A histidine sits on a helical face otherwise rich in leucine, isoleucine and phenylalanine, offering a ring that can both pack and form hydrogen bonds. It belongs to the target, an ArnR1-like winged helix-turn-helix domain-containing protein from a Nitrososphaerales archaeon.

Target sequence: MKTIRRSKLERLIDILKVIADADSIRQTHVMYKANLTWDELKKDLQLLMSLELIGRTTMSEGIFYKITSLGLDILSHFDKIESTLKLSSEKSPSSNFGSYVVEVP

Starting minibinder, 92 residues: SEELEYLEKIENFLDKAEDYVDKLEEILEKILKSPKLSPEEKERAKKLLEYVKSFKKTIKVQQKIIKVAKKEEKEEEKEEDKLKKKKKKDED

In silico complex, binder last:
């Protein structure tokens, strides 16, 4: 039986992906795009900041986040571990839909 | 649980990767101390050592993430066990 809820690891990776996809993103948009409760948002962002995977900037418009180079590395490395361990272990042909191994010339 | 087993597989992978990277870092540091290498060979070893150190840093961060994820999963399992015990008690 598949769980209805994301694991902690999946949630953290989703947050990093949302922030990485944006150049700079408002805290409330992170909550919306990553489908977070307020409590999850506060805990997860605090953890990600403490690990230096994201940076926080307070501006007159609000609180914004931007991914760090370490955060990008972490995303890439978890993606490679997932591939190695077959984390999408359904053996679906569509599981190889992205070939991001050659992003740098 | 299935999630805990998955997280432990990732943790074991990272532990093994850390051991390998530690050995490689040690080798590269010894190479860089040797006067026998050409300047070009030293520069390549220096760049590789930089990559190895960066990789080691990411492994350590990944290990921390996995430990936090394992802790949360264990707490969820404890809460589920308490709920099952309460339901069993209420049925009696």
């Amino acid at each position: 039986m598949k769980t209805i809820r994301r694991s902690k690891l999946e949630r953290l990776i989703d947050i990093l992906k949302v922030i990485a996809d944006a150049d700079s993103i408002r805290q409330t948009h992170v909550m919306y795009k990553a489908n977070l409760t307020w409590d999850e948002l506060k805990k997860d962002l605090q953890l990600l900041m403490s690990l230096e995977l994201i940076g926080r900037t307070t501006m007159s418009e609000g609180i914004f986040y931007k991914i760090t180079s370490l955060g990008l590395d972490i995303l890439s490395h978890f993606d490679k571990i997932e591939s190695t361990l077959k984390l999408s272990s359904e053996k679906s042909p569509s599981s190889n839909f992205g070939s991001y191994v050659v992003e740098v010339p | 649980s299935e999630e805990l087993e998955y997280l432990e597989k990732i943790e074991n992978f990272l532990d093994k990767a850390e051991d390998y990277v530690d050995k490689l870092e040690e080798i590269l540091e010894k190479i860089l101390k040797s006067p026998k290498l050409s300047p070009e060979e030293k520069e390549r070893a220096k760049k590789l050592l930089e990559y190895v150190k960066s990789f080691k840093k990411t492994i350590k961060v990944q290990q921390k993430i996995i430990k936090v994820a394992k802790k949360e999963e264990k707490e969820e399992e404890k809460e589920e066990d308490k709920l099952k015990k309460k339901k069993k008690k209420d049925e009696d």

All structures here are modeled, and every effect on binding is a prediction that no experiment has tested.

The binder's first helix lays Ile10, Phe13 and Leu14 against target Ile81. Its second helix crosses the histidine, His77, and the target's hydrophobic Leu51, Ile74 and Phe78, then presents glutamates to the target's basic Arg5, Lys8 and Arg11. Each round makes replacements in the parent, the best binder so far, and is ranked against it.

## Round 1: positions 6 and 55

Changing tyrosine 6 to leucine and phenylalanine 55 to asparagine gives a design that ranks worse. Position 6, in the first helix, has no steady target contact before or after. In the second helix, Phe55 rests against target His77, which asparagine hardly reaches. That is the visible difference, but it need not be the cause. The parent stays.

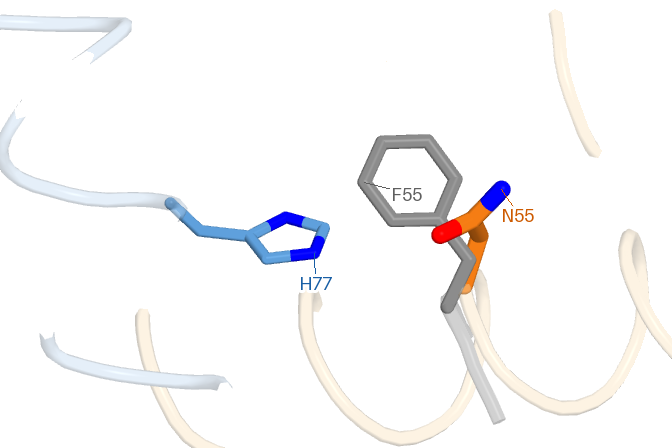
Phenylalanine 55 to asparagine beside target His77, with the old side chain gray, the new one orange and the target blue. The close-ups each come from a single predicted structure, whose polar contacts are dashed; the text goes by what most predictions agree on, which may be fewer bonds.

## Round 2: positions 13 and 58

With phenylalanine 13 to tyrosine and threonine 58 to valine, the design ranks better. Tyr13 keeps the contact with target Ile81. Valine trades threonine's hydroxyl for a methyl and meets target Asp73 as well as Ile74 and His77. A turn away, binder Gln62 now lies against His77 and hydrogen bonds to it. That bond may contribute, though neither replacement can be credited alone. Both are carried forward.

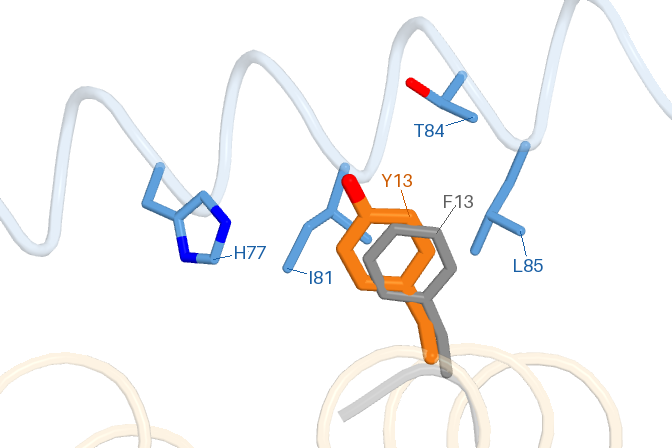
Phenylalanine 13 to tyrosine, with target His77, Ile81, Thr84 and Leu85.

## Round 3: positions 57 and 62

Lysine 57 to arginine, paired with glutamine 62 to leucine, ranks worse. Arginine preserves the salt bridge to target Glu52 and the contact with Leu70. Leu62 keeps only target Ile74, giving up His77 and Phe78, and binder Ile65 and Ile66 also lose Phe78. Leucine cannot hydrogen bond, so a plausible reading is that glutamine's amide helps seat the helix.

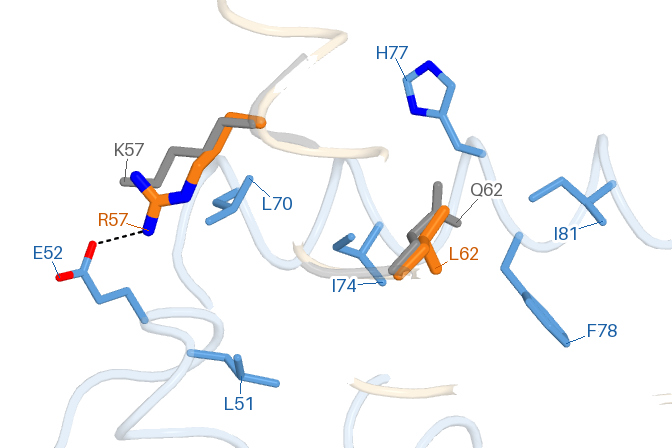
Glutamine 62 to leucine and lysine 57 to arginine, near target Glu52, Leu70, Ile74, His77 and Phe78.

## Round 4: positions 65 and 72

The replacements are isoleucine 65 to tyrosine and glutamate 72 to tyrosine, and the result ranks far worse. In the parent, Ile65 fits against target Leu51 and Phe78, while Glu72 pairs with target Lys8 and Arg11. The variant cannot be placed reliably on the target. Crowding by a large ring at 65 is a reasonable suspicion, but only that.

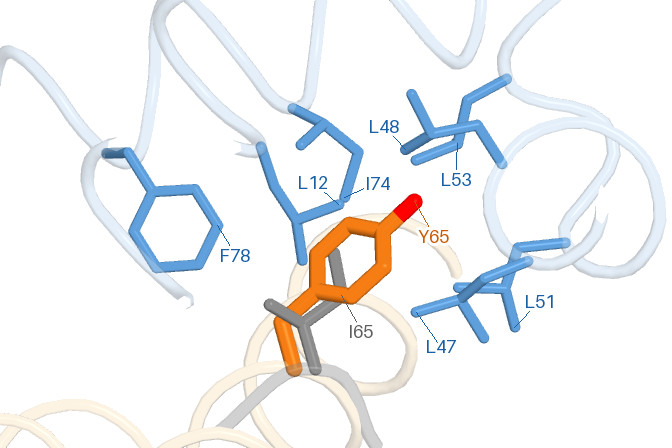
Isoleucine 65 to tyrosine, laid onto the parent's pose near target Leu47, Leu51 and Phe78.

## Round 5: positions 6 and 59

Tyrosine 6 to lysine and isoleucine 59 to valine leave the ranking about the same. In this parent Tyr6 touches target Leu85, whereas lysine finds no lasting partner. Either residue at 59 only grazes target His77. Both positions appear peripheral, and the parent is retained.

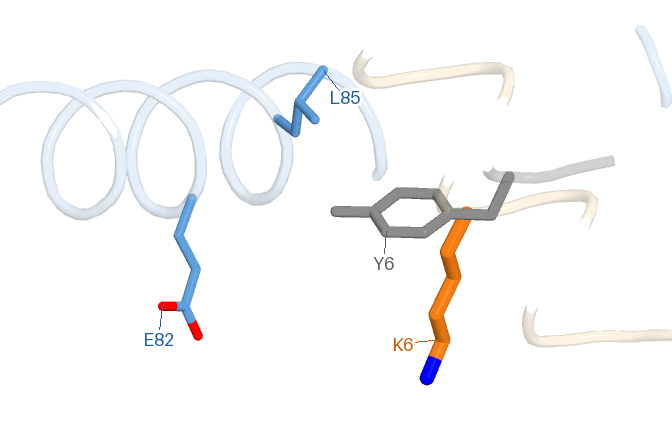
Tyrosine 6 to lysine, with target Glu82 and Leu85.

## Round 6: positions 6 and 13

A design with tyrosine 6 to phenylalanine and tyrosine 13 to phenylalanine ranks far worse. Only two hydroxyls are removed. Phe6 scarcely meets target Leu85, and Phe13 still contacts Ile81, but binder Gln62 loses its packing and hydrogen bond with target His77. Since position 6 tolerates lysine, suspicion falls on position 13, perhaps through an indirect effect on how the helices sit.

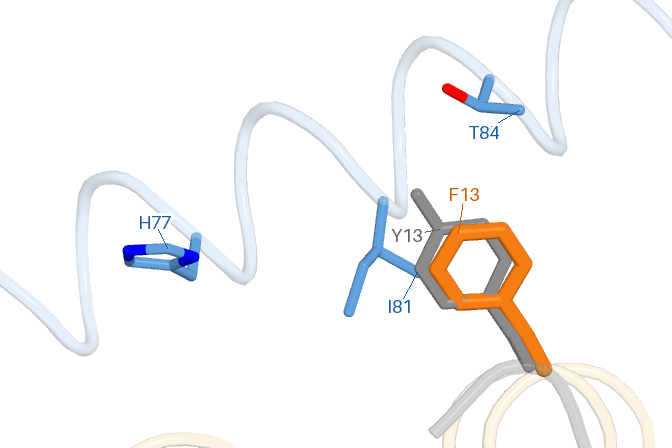
Tyrosine 13 to phenylalanine, with target His77, Ile81 and Thr84.

## Round 7: positions 58 and 65

Valine 58 to isoleucine together with isoleucine 65 to leucine ranks worse. Although larger, Ile58 loses target Ile74 while keeping Asp73 and His77. Leu65 holds target Leu51 and Phe78 and adds Leu47. The added contact brings no net benefit, which suggests that shape matters here as well as hydrophobicity.

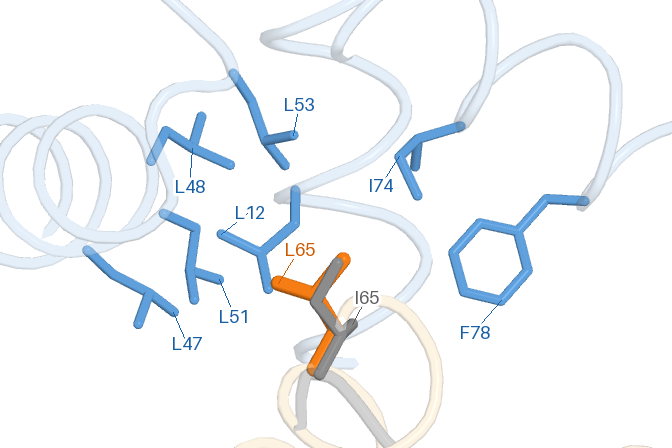
Isoleucine 65 to leucine, among target Leu47, Leu51, Ile74 and Phe78.

## Round 8: positions 58 and 73

Valine 58 to isoleucine returns with glutamate 73 to tyrosine, and this pair also ranks worse. Ile58 again misses target Ile74. Tyr73 gives up a salt bridge to target Arg5 and finds nothing steady in exchange, while binder Gln62 separates from His77. Two setbacks sharing Ile58 hint that its extra carbon fits poorly, though neither isolates it.

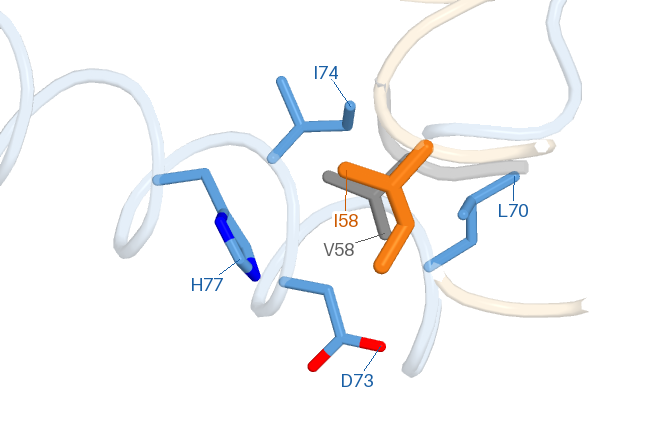
Valine 58 to isoleucine, with target Leu70, Asp73, Ile74 and His77.

## Round 9: positions 57 and 58

After lysine 57 to tryptophan and valine 58 to phenylalanine, the design ranks far worse. No trustworthy arrangement of the complex emerges, so we reason from the parent. Tryptophan cannot reproduce the salt bridge from Lys57 to target Glu52, and a phenyl ring probably needs more room than Val58 has against target Asp73, Ile74 and His77.

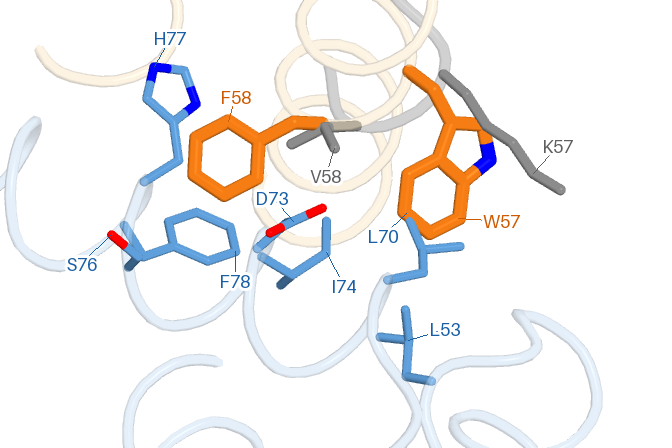
Valine 58 to phenylalanine and lysine 57 to tryptophan, laid onto the parent's pose near target Leu70, Asp73, Ile74 and His77.

## Round 10: positions 72 and 76

Glutamate 72 to aspartate and glutamate 76 to glutamine produce a design that ranks better. The shorter Asp72 still touches target Lys8 but forms no salt bridge to Lys8 or Arg11. Gln76 exchanges a salt bridge with target Arg5 for a hydrogen bond. These contacts do not explain the gain, although exposed salt bridges are often worth little because water competes for both partners. Both replacements enter the parent.

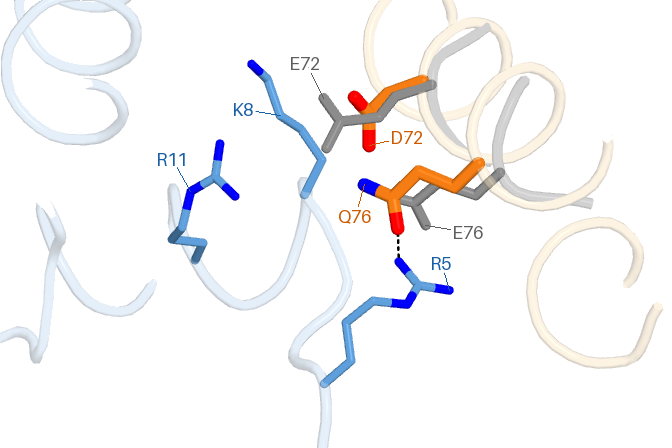
Glutamate 72 to aspartate and glutamate 76 to glutamine, facing target Arg5, Lys8 and Arg11.

## Round 11: positions 61 and 62

The combination of valine 61 to threonine and glutamine 62 to leucine ranks worse. Thr61 keeps target Leu53 and Ile74 but loses Leu51. Leu62 behaves as in round 3, retaining target Ile74 without His77 or Phe78. The repeated pattern points toward the missing glutamine as the likelier cause.

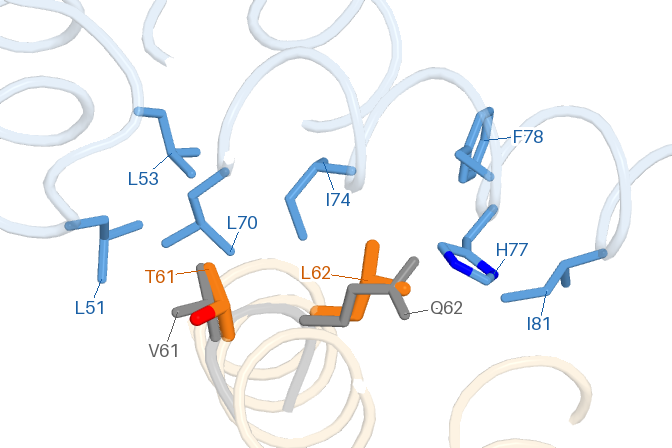
Glutamine 62 to leucine and valine 61 to threonine, near target Leu51, Leu53, Ile74, His77 and Phe78.

## Round 12: positions 6 and 9

With tyrosine 6 to lysine and lysine 9 to arginine, the variant ranks roughly level with its parent. Where Tyr6 only brushes the target, Lys6 forms a salt bridge to target Glu10 and touches Leu87. Arg9 keeps the contact with target Leu85 and adds a hydrogen bond to its backbone. New polar contacts at this edge seem to earn little, and neither replacement is kept.

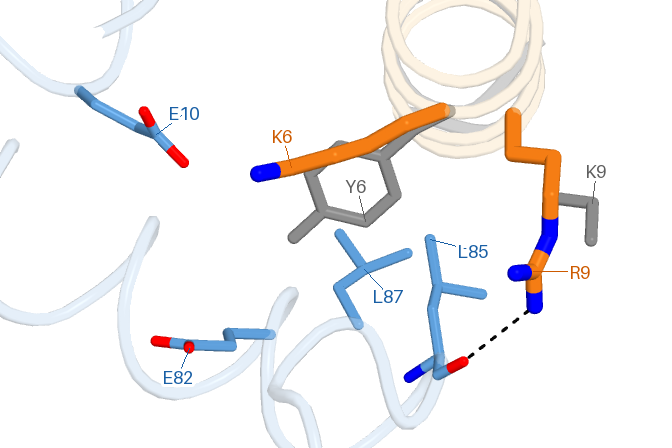
Lysine 9 to arginine and tyrosine 6 to lysine, with target Glu10, Glu82, Leu85 and Leu87.

## Round 13: positions 55 and 61

Phenylalanine 55 to arginine, combined with valine 61 to threonine, ranks better. Arg55 makes only glancing contact with target His77, where the phenyl ring rested. Thr61 keeps target Ile74 but leaves Leu51 and Leu53. Lost contacts do not account for the improvement; possibly polar side chains suit these borders of the interface. Both are carried forward, and the acceptance of Thr61 strengthens the case against Leu62 in round 11.

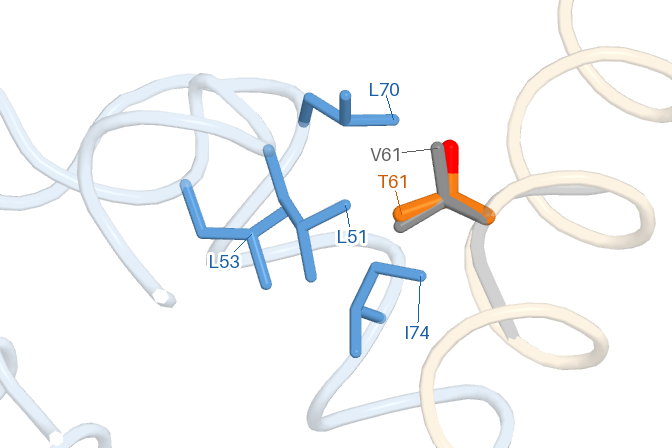
Valine 61 to threonine, with target Leu51, Leu53, Leu70 and Ile74.

## Round 14: positions 20 and 62

Next come tyrosine 20 to phenylalanine and glutamine 62 to asparagine, which together rank worse. Position 20, previously without a steady partner, reaches target Pro105. Asn62 still touches target Ile74 and hydrogen bonds to His77, but no longer packs against His77 or Phe78. An amide alone is apparently insufficient: glutamine's extra methylene may let it bond and pack at once.

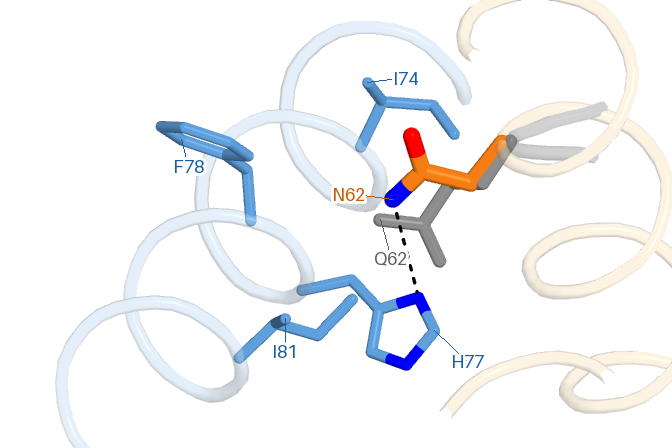
Glutamine 62 to asparagine, with target Ile74, His77, Phe78 and Ile81.

## Round 15: positions 10 and 13

Changing isoleucine 10 to asparagine and tyrosine 13 to phenylalanine makes the design rank worse. Asn10 touches target Leu85 instead of Ile81. Phe13 keeps target Ile81 and Thr84 and adds Leu85, Phe97 and Tyr100. Meanwhile binder Gln62 loses Ile74 and His77, hydrogen bond included. Gains along the target's C-terminal stretch seem not to repay losses at the center.

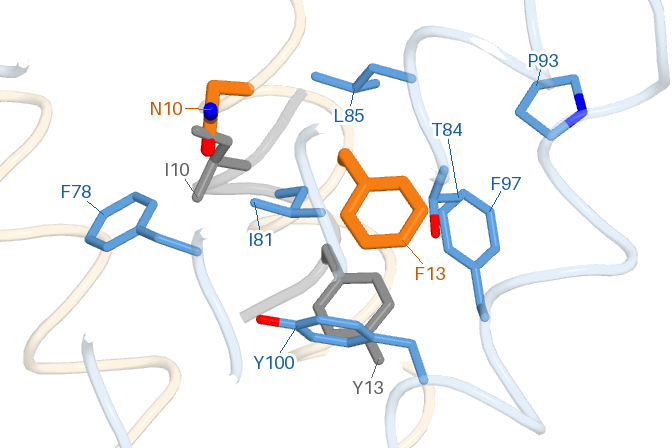
Tyrosine 13 to phenylalanine and isoleucine 10 to asparagine, near target Ile81, Thr84, Leu85, Phe97 and Tyr100.

## Round 16: positions 10 and 20

Isoleucine 10 to alanine with tyrosine 20 to histidine ranks worse. Alanine's methyl hardly reaches target Ile81, and binder Ile66 loses target Leu9. Neither residue at 20 engages the target steadily. Read alongside round 15, this suggests that position 10 needs a substantial hydrophobic side chain.

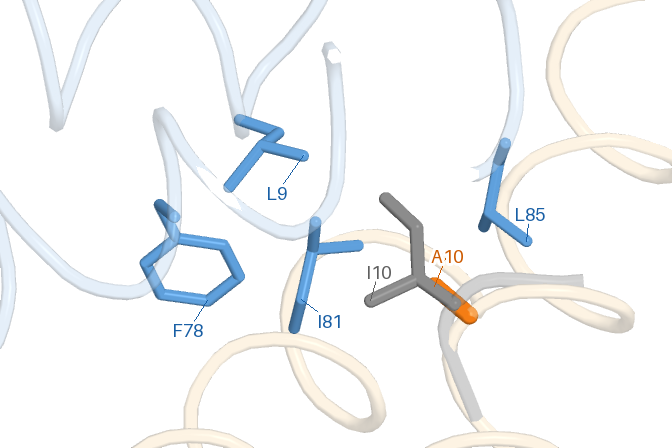
Isoleucine 10 to alanine, with target Leu9, Phe78, Ile81 and Leu85.

## Round 17: positions 13 and 66

The variant carrying tyrosine 13 to methionine and isoleucine 66 to arginine ranks far worse. Its placement on the target is too uncertain to read contacts from. In the parent, Tyr13 covers target Ile81 and Thr84, and Ile66 lies against target Leu9 and Phe78. Burying a charge at 66 would probably be costly, and losing the ring at 13 may add to that.

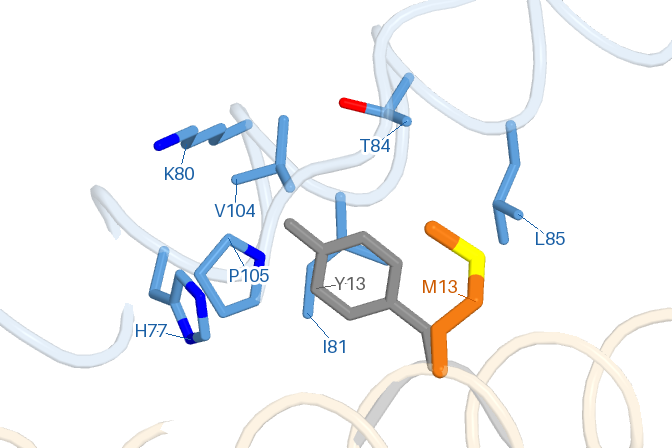
Tyrosine 13 to methionine, laid onto the parent's pose near target Lys80, Ile81, Thr84 and Leu85.

## Round 18: positions 62 and 76

Glutamine 62 to leucine now accompanies glutamine 76 to aspartate, and the design ranks far worse. Asp76 turns a simple contact with target Arg5 into a salt bridge. Leu62 once more keeps only target Ile74, and binder Ile65 and Ile66 lose Phe78, as in round 3. A charge pair at the rim does not appear to compensate for a loosened center.

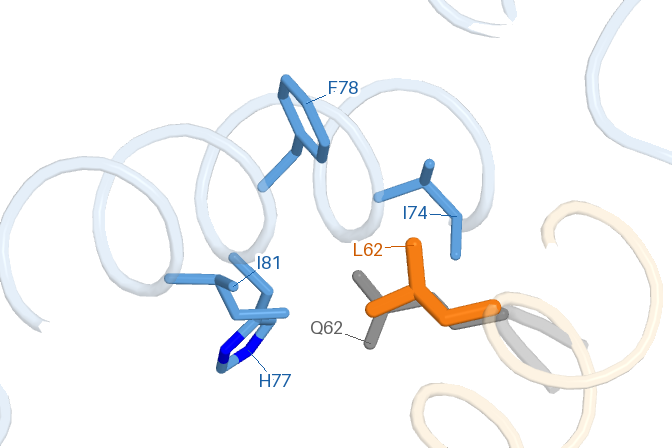
Glutamine 62 to leucine, with target Ile74, His77, Phe78 and Ile81.

## Round 19: positions 13 and 14

Tyrosine 13 to histidine and leucine 14 to isoleucine yield a design that ranks far worse. Both positions still contact target Ile81, and His13 exchanges target Thr84 for Leu85. Such modest shifts do not explain so large a drop. The smaller, more polar ring or the branching of isoleucine near the helix backbone could be responsible.

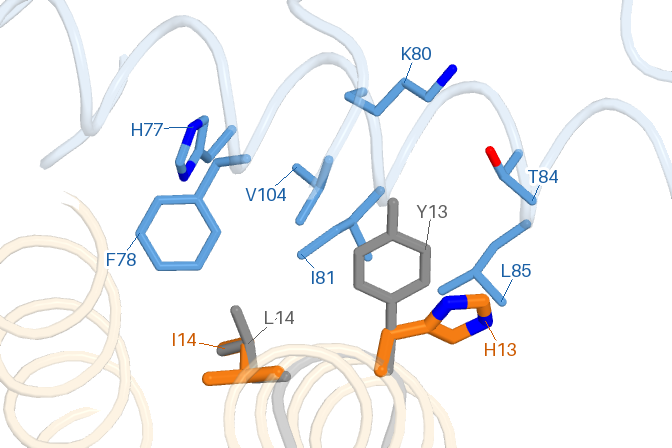
Tyrosine 13 to histidine and leucine 14 to isoleucine, near target Phe78, Ile81, Thr84 and Leu85.

## What the predictions favor

The best design is the one from round 13, which ranks far better than the start and has a confidently predicted interface. It carries Tyr13 and Val58 from round 2, Asp72 and Gln76 from round 10, and Arg55 and Thr61 from round 13.

Final sequence: SEELEYLEKIENYLDKAEDYVDKLEEILEKILKSPKLSPEEKERAKKLLEYVKSRKKVIKTQQKIIKVAKKDEKEQEKEEDKLKKKKKKDED

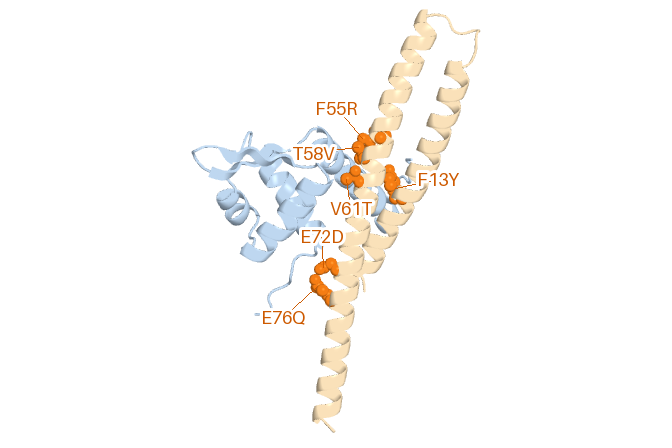
The final complex, with the target pale blue, the binder pale orange and side chains that differ from the start as orange spheres.

Because the replacements come in pairs, preferences at single positions are inferences. The best supported is glutamine at binder position 62, long enough to pack against target Ile74, His77 and Phe78 while hydrogen bonding to His77. Around it, the predictions favor a compact valine at 58 and isoleucines at 65 and 66, which cover target Leu51, Phe78 and Leu9. On the binder's first helix they favor Ile10, Tyr13 and Leu14 gathered around target Ile81.

The borders accept polar residues. Binder Lys57 pairs with target Glu52 and binder Glu73 with target Arg5, while the binder's Arg55, Thr61, Asp72 and Gln76 are favored despite making fewer or lighter contacts. Extra salt bridges at the edge bring no evident gain in predicted binding.

The predictions argue against leucine or asparagine at binder position 62, anything bulkier than valine at 58, tyrosine at 65, arginine at 66, a small or polar residue at 10, and giving up the tyrosine at 13.